# Editing a minibinder against an RNA 2',3'-cyclic phosphodiesterase

The target is the RNA 2',3'-cyclic phosphodiesterase of Candidatus Kerfeldbacteria.

Target sequence: MRHRTFVAITPPREIKKKLAGVIEQLKKLNLPVKTTAAGNIHLTLKFLDSLSKEEIELVDGKLKELFVEEKKLILKLDSIKLFPSNKNAKVISANLADNLNLIRLEHKIRKSLEEFKFLPKENRRFHSHITLARIIKPISEDNSKKIVNILISGSWQAESIELRESDLSGKIPHYSTLASYRFKE

Starting binder sequence: MKKLIADLKEYMEVLPEEIEDMIKNGKSPEEALDFYRLFMRLLPKEMAMKMEELIREEGGDGNQ

This is the structural model for those sequences.
Amino acid sequence: MRHRTFVAITPPREIKKKLAGVIEQLKKLNLPVKTTAAGNIHLTLKFLDSLSKEEIELVDGKLKELFVEEKKLILKLDSIKLFPSNKNAKVISANLADNLNLIRLEHKIRKSLEEFKFLPKENRRFHSHITLARIIKPISEDNSKKIVNILISGSWQAESIELRESDLSGKIPHYSTLASYRFKE
Amino acid sequence: MKKLIADLKEYMEVLPEEIEDMIKNGKSPEEALDFYRLFMRLLPKEMAMKMEELIREEGGDGNQ
Repeated sequence: MRHRTFVAITPPREIKKKLAGVIEQLKKLNLPVKTTAAGNIHLTLKFLDSLSKEEIELVDGKLKELFVEEKKLILKLDSIKLFPSNKNAKVISANLADNLNLIRLEHKIRKSLEEFKFLPKENRRFHSHITLARIIKPISEDNSKKIVNILISGSWQAESIELRESDLSGKIPHYSTLASYRFKE
Repeated sequence: MKKLIADLKEYMEVLPEEIEDMIKNGKSPEEALDFYRLFMRLLPKEMAMKMEELIREEGGDGNQ
């Protein structure tokens, strides 16, 4: 049995509430989008793709080893962005302010897992983001401007990293936590 | 002070390894330069913040 797996940070309730507010603003624009459920809001650090139970155990072991010495980091919301571009927008995301500690953490996660050839060759080390909505049909330039001009703010201290699984078989994606790795003080 | 220096050493290892990985994964020279510029903009700010924290702790809550 294979599991769609990824490494993520779950924002605290206060930050999720702010992002849910942005999602409500997006809904009022009558856009052709499918918004993220508030309970599913997360920051993806690394996509691991479909893994077997044995492969998950290998990844878990490496992440446990990595987090013996990793320190808490402060994350700050910065802006709303469209990916891959404003003209060909597929995803509406909340992006974080540039953060050297996040870059370092993403680097360490990637390097700790690089020996595993079963993992995808994706490199997203400084583009971590939080998906707010997926765009179903093309949107106008005017709506694109409205979206990216939505202001966000907020910061939090991340307490842990999670190894998570997604189940896409239903109408709404279901996420579950496979393991959690607490930052050192 | 030992901790501050250790952190700096770690960041100085991250940068060249990230550039090497970008090249290995076929990123353009412009993408690598953009990352270098970002890193070099962030590093002094981070180190200054850590140093300010150490100065504040040395002065304690009873800073005169």

All structures and binding effects described here are computed predictions, not measurements.

## Mutant 1

Changing binder Asp21 to Trp and Glu46 to Ser weakens the modelled interaction. Asp21 forms salt bridges with target Arg110 and Lys111, whereas neutral tryptophan only rests against target Arg110 and Glu122. Ser46 still touches target Leu100 but loses the hydrogen bond to Asn101. Either loss could matter, and the starting design remains the baseline.

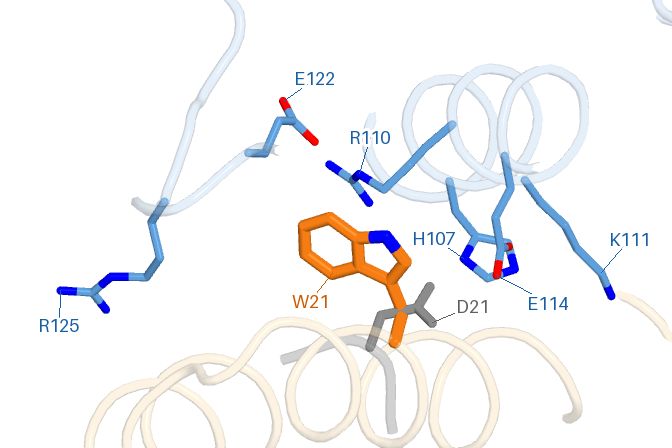
Binder Asp21 to Trp near target Arg110, Lys111 and Glu122, with the old side chain gray, the new one orange and target residues blue. Here and below, any dashes link polar atoms that lie close in one sampled model; the text follows the consensus of the predictions, so the two can differ.

## Mutant 2

Binder Lys27 to Asp with Leu42 to Tyr is predicted to be severely damaging. In the baseline, Lys27 only grazes target Asn123, while Leu42 lies against target Asp98 and Leu100. Tyrosine may be too bulky there, but the mutant cannot be placed reliably enough to tell.

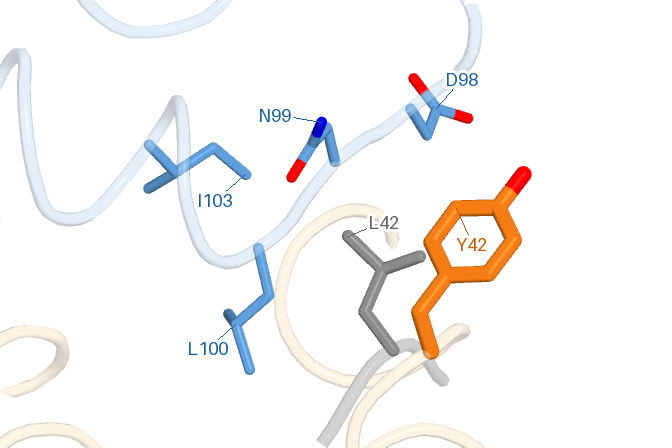
Binder Leu42 to Tyr, overlaid on the baseline pose, near target Asp98 and Leu100.

## Mutant 3

With binder Pro16 to Ala and Lys27 to Tyr, the modelled interaction gets stronger. From the binder's loop, Tyr27 lies against target Arg124 and hydrogen-bonds to the backbone of Arg125, a role suited to a ring bearing a hydroxyl. Binder Glu31 gains a salt bridge to target Arg124, and binder Val14 and Asn25 now meet target Arg104 and Asn123, respectively.

Position 16 makes no lasting contact before or after, though removing proline may steady the first helix. The contributions cannot be separated, and both edits enter the baseline.

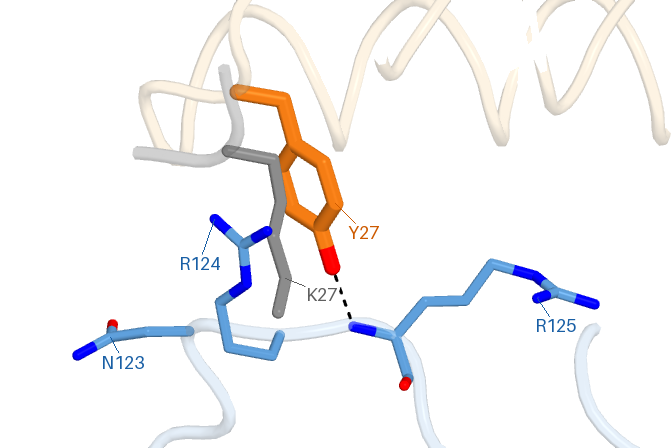
Binder Lys27 to Tyr beside target Asn123, Arg124 and Arg125.

## Mutant 4

Binder Asp21 to Glu and Leu42 to Lys make the modelled interaction much weaker. Glu21 keeps the charge yet loses the bridges to target Arg110 and Lys111, suggesting that length matters. Lys42 still touches target Asp98 and Leu100, but its charge may sit poorly beside that leucine. Binder Glu31 also loses its bridge to target Arg124.

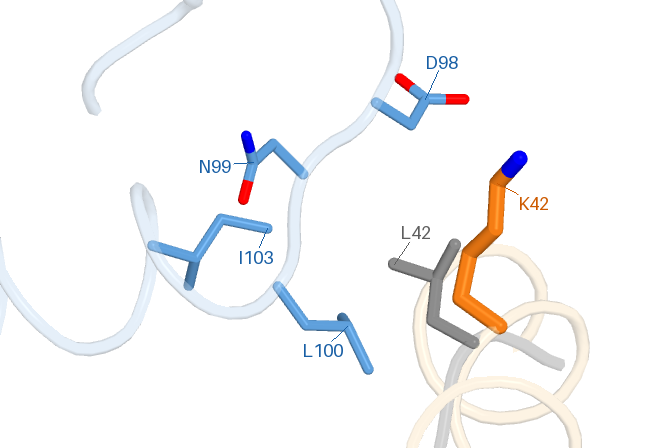
Binder Leu42 to Lys beside target Asp98 and Leu100.

## Mutant 5

Editing binder Phe35 to Ser and Leu42 to Phe is predicted to be very damaging. No dependable pose emerges, so only the old contacts offer clues. Serine removes the ring that meets target Ile103 and Arg125, while Phe42, further along the second helix, could crowd target Leu100.

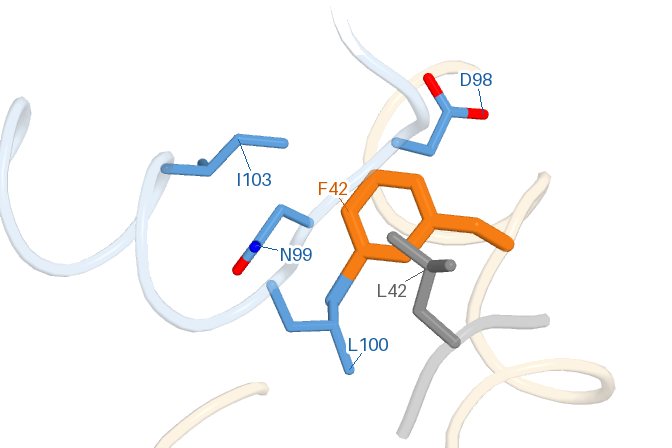
Binder Leu42 to Phe near target Asp98, Leu100 and Ile103.

## Mutant 6

Binder Glu31 to Asp, Leu38 to Arg and Leu43 to Phe together weaken the modelled interaction sharply. Arg38 turns packing against target Asp98 into a salt bridge, Asp31 bridges to target Arg125 instead of Arg124, and Phe43 stays on target Leu100. Meanwhile, binder Tyr27 and Glu18 lose their hydrogen bond and salt bridge, respectively, to target Arg125. The new charge pairs apparently fail to compensate for the rearrangement.

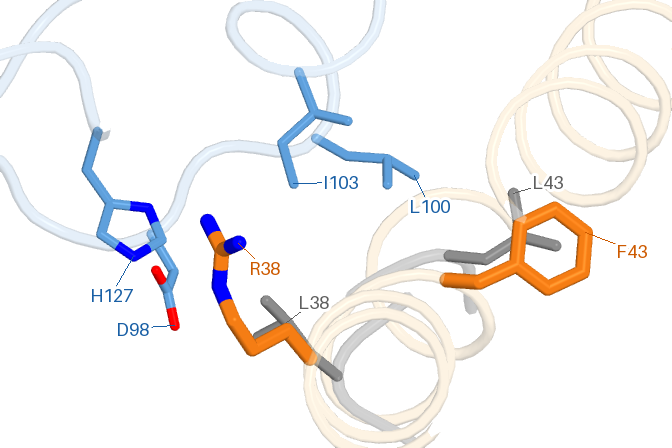
Binder Leu38 to Arg and Leu43 to Phe near target Asp98 and Leu100.

## Mutant 7

When binder Val14 goes to Ala and Arg41 to Lys, the modelled interaction gets far weaker. Val14 spans target Arg104 and His107, but alanine reaches only His107. Binder Glu18 also loses its bridge to target Arg125. Position 41 gives up only a glancing contact with target Asp98, so reduced packing at 14 seems the likelier cause.

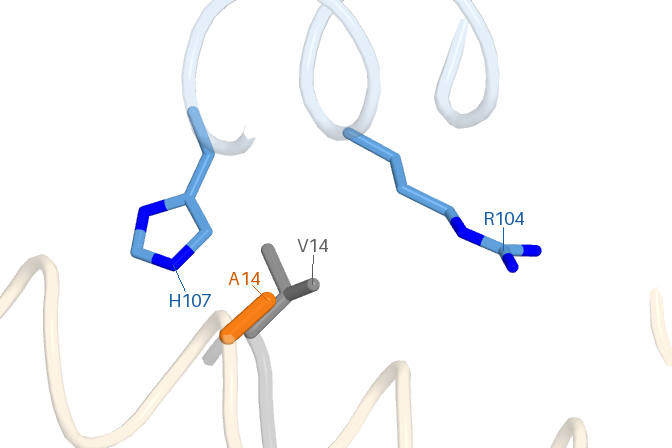
Binder Val14 to Ala beside target Arg104 and His107.

## Mutant 8

The combination of binder Lys3 to Glu, Glu17 to Arg and Glu46 to Val is predicted to be damaging. Glu3 replaces a like-charge encounter with a salt bridge to target Lys71. However, Arg17 loses the hydrogen bond to target His107, and Val46 loses the one to target Asn101. These losses, or arginine's charge near target Lys111, may outweigh the new bridge.

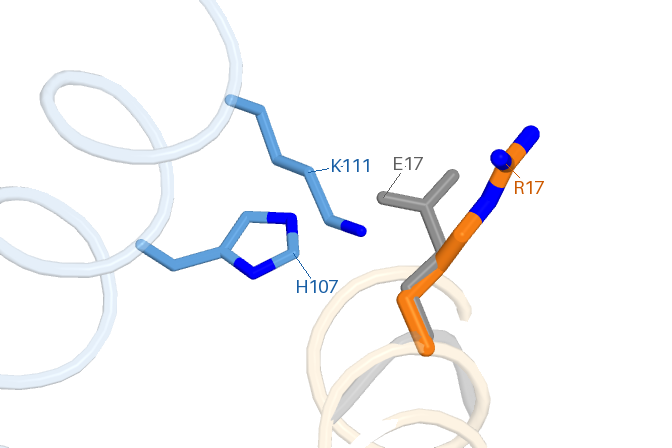
Binder Glu17 to Arg near target His107 and Lys111.

## Mutant 9

Binder Glu17 to Lys plus Leu42 to Ala greatly weakens the modelled interaction, leaving the binder's placement uncertain. Lysine reverses the charge of a side chain that hydrogen-bonds to target His107, and alanine offers less surface to target Asp98 and Leu100. Either could be responsible.

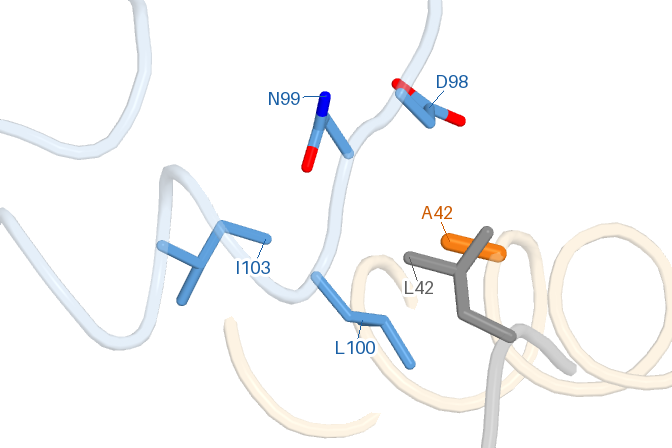
Binder Leu42 to Ala near target Asp98 and Leu100.

## Mutant 10

Pairing binder Phe35 to His with Leu42 to Ala is predicted to be highly damaging. His35 only brushes target Ile103 and Arg125, and Ala42 keeps target Leu100 but loses Asp98. Binder Tyr27 gains contacts with target Glu122, yet binder Asp21 and Glu31 lose their bridges to target Arg110 and Arg124. Thinner hydrophobic packing may be shifting the wider interface.

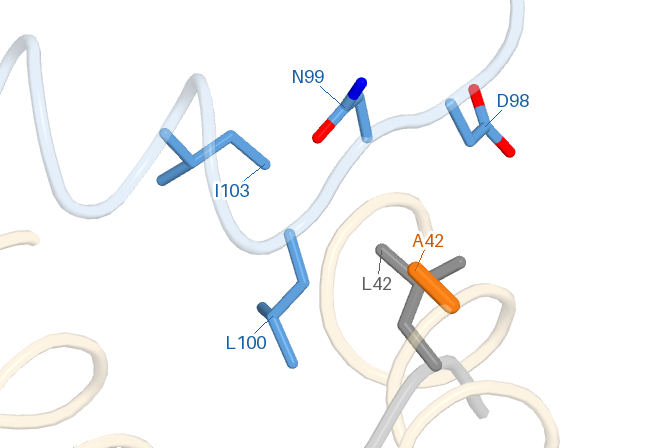
Binder Leu42 to Ala with target Asp98, Asn99, Leu100 and Ile103.

## Mutant 11

After binder Tyr27 to Ser, Phe35 to Asn and Leu38 to Tyr, the modelled interaction is much weaker. The edits remove the rings that meet target Arg124, Arg125 and Ile103, and add bulk beside target Asp98. Lost aromatic packing is a plausible cause, though there is no trustworthy pose to check.

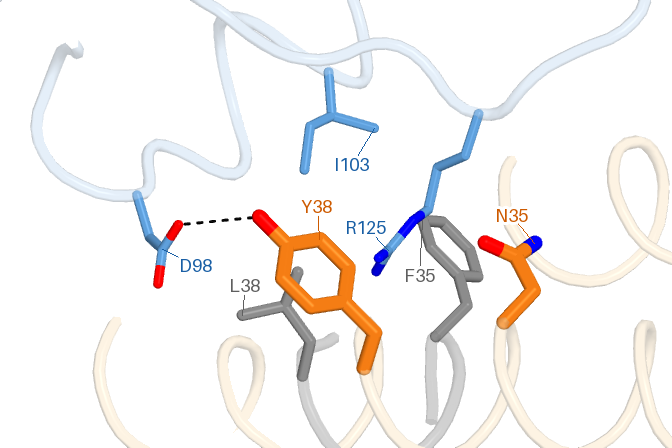
Binder Leu38 to Tyr and Phe35 to Asn near target Asp98, Ile103 and Arg125.

## Mutant 12

Binder Glu17 to Thr, Asp21 to Leu and Tyr27 to Thr are together predicted to be strongly damaging. Thr17 touches target His107 without a hydrogen bond, and Leu21 touches target Lys111 but cannot form salt bridges. Thr27 merely skims target Asn123, giving up tyrosine's hold on that loop. Simple contact seems a poor substitute for these polar interactions.

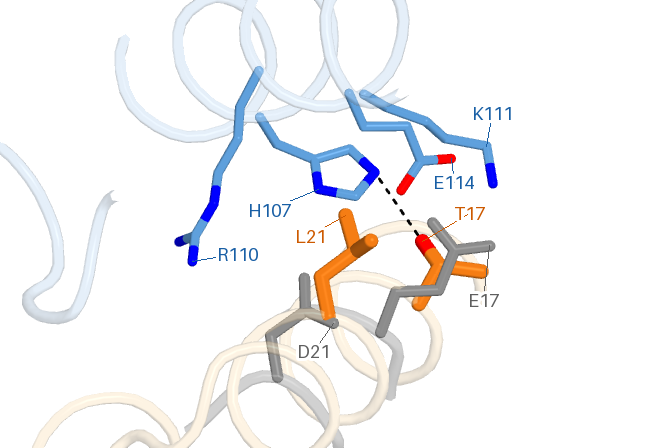
Binder Asp21 to Leu and Glu17 to Thr near target His107, Arg110 and Lys111.

## Mutant 13

Changing binder Glu17 to Phe, Asp21 to Leu and Leu38 to Phe leaves a far weaker modelled interaction. The new contacts cannot be assigned with confidence. Hydrophobic replacements for the two acids probably suit target His107, Arg110 and Lys111 poorly, although the larger side chain by target Asp98 may contribute.

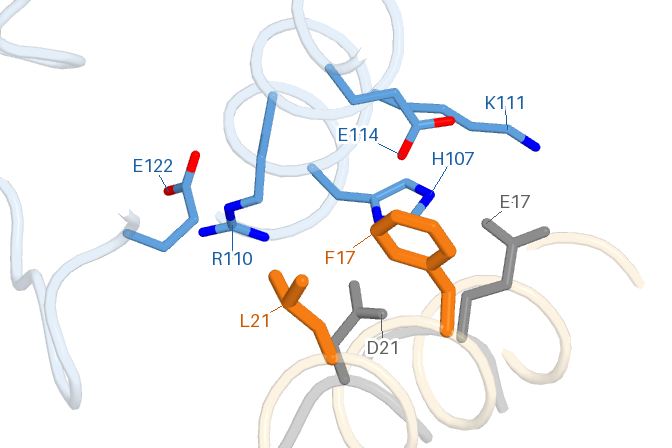
Binder Glu17 to Phe and Asp21 to Leu near target His107, Arg110 and Lys111.

## Mutant 14

For binder Asp21 to Tyr with Phe35 to Ser, the predicted damage is large. Like tryptophan earlier, Tyr21 trades salt bridges for packing against target Arg110 and Glu122. Ser35 no longer holds target Ile103 or Arg125. Each binder helix thus loses what looks like an anchor.

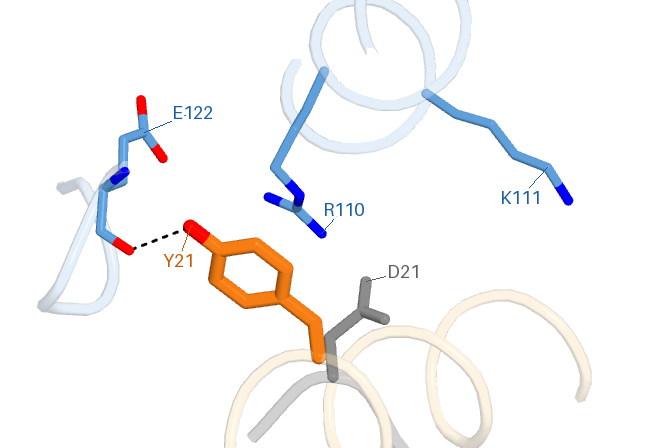
Binder Asp21 to Tyr beside target Arg110, Lys111 and Glu122.

## Mutant 15

Binder Glu20 to Lys, Ala32 to Val and Pro44 to Glu are jointly predicted to be advantageous. None of these positions touches the target consistently, before or after. Binder Glu17 swaps its hydrogen bond to target His107 for a salt bridge to Lys111, and binder Glu46 loses its hydrogen bond to target Asn101.

These contacts do not clearly explain the gain, which might instead reflect a steadier fold once proline leaves the second helix. All three edits join the baseline.

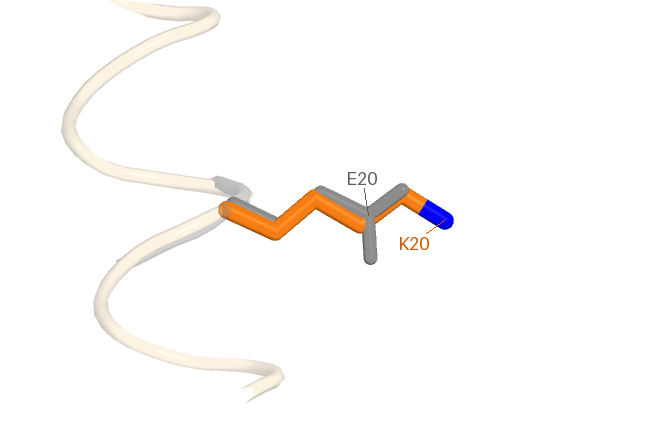
Binder Glu20 to Lys, with no target residue near enough to draw.

## Mutant 16

With binder Glu17 to Ala, Leu42 to Thr and Leu43 to Phe, the modelled interaction gets much weaker. Ala17 loses the bridge to target Lys111 and scarcely reaches His107. Thr42 still meets target Asp98, Asn99 and Leu100, but is smaller and more polar than leucine. Closer packing of Phe43 against target Leu100 apparently cannot compensate.

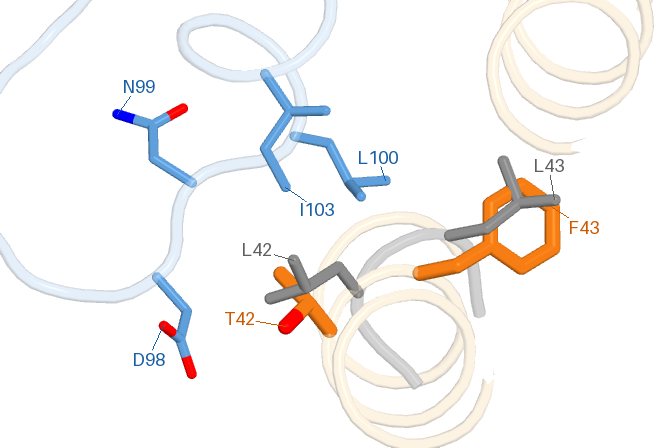
Binder Leu42 to Thr and Leu43 to Phe near target Asp98, Asn99 and Leu100.

## Mutant 17

Binder Asp21 to Glu alongside Glu46 to Gln is predicted to be damaging. Glu21 bridges to target Arg110 but misses Lys111, while Gln46 keeps the contact with target Leu100. As in mutant 4, the shorter acid appears to fit better, though the charge lost at 46 could also count.

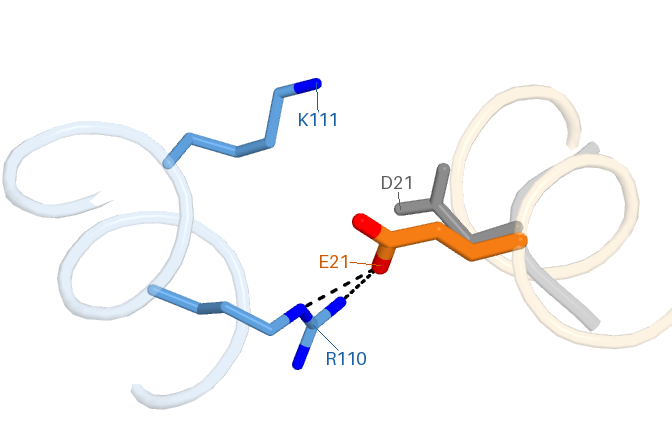
Binder Asp21 to Glu beside target Arg110 and Lys111.

## Mutant 18

Editing binder Val14 to Leu and Phe39 to Trp weakens the modelled interaction greatly. Both keep their target partners: Arg104 and His107 for position 14, and Leu100 and Ile103 for position 39. Binder Glu10 no longer rests against target Arg104, which hints at crowding, but the contacts explain little of so large a drop.

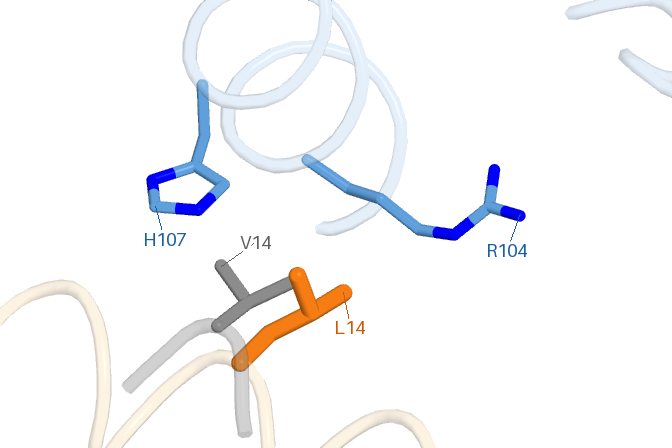
Binder Val14 to Leu beside target Arg104 and His107.

## What the target wants from a binder

The best design is mutant 15, carrying Pro16 to Ala, Glu20 to Lys, Lys27 to Tyr, Ala32 to Val and Pro44 to Glu. Its interface is confidently predicted, and its modelled interaction is much stronger than the starting design's.

Final binder sequence: MKKLIADLKEYMEVLAEEIKDMIKNGYSPEEVLDFYRLFMRLLEKEMAMKMEELIREEGGDGNQ

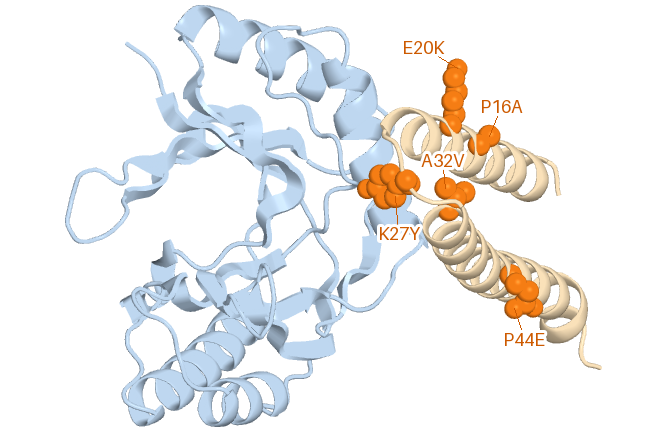
The final complex, with the target pale blue, the binder pale orange and side chains that differ from the start as orange spheres.

Because every mutant combines edits, preferences at single positions are inferences. On the binder's first helix, the predictions favor acids facing the target's basic helix: Glu10 for Arg104 and Lys108, Glu17 and Glu18 around His107, and particularly Asp21 for Arg110 and Lys111. Valine seems the best-fitting size tried at binder position 14, and the unedited Tyr11 meets target Leu100, Asn101 and Arg104.

On the second helix, they favor hydrophobic Phe35, Leu38, Phe39 and Leu42 over the target surface from Asp98 to Ile103. Binder Tyr27, supported by Asn25 and Glu31, engages the target loop from Asn123 to Arg125. Replacing helical prolines accompanies both gains.

The predictions argue against removing the acid at binder position 17, replacing Asp21 even with glutamate, shrinking Tyr27 or Phe35, enlarging Leu38, or making Leu42 smaller, aromatic or charged. They also disfavor buying a new salt bridge at the expense of existing packing and hydrogen bonds.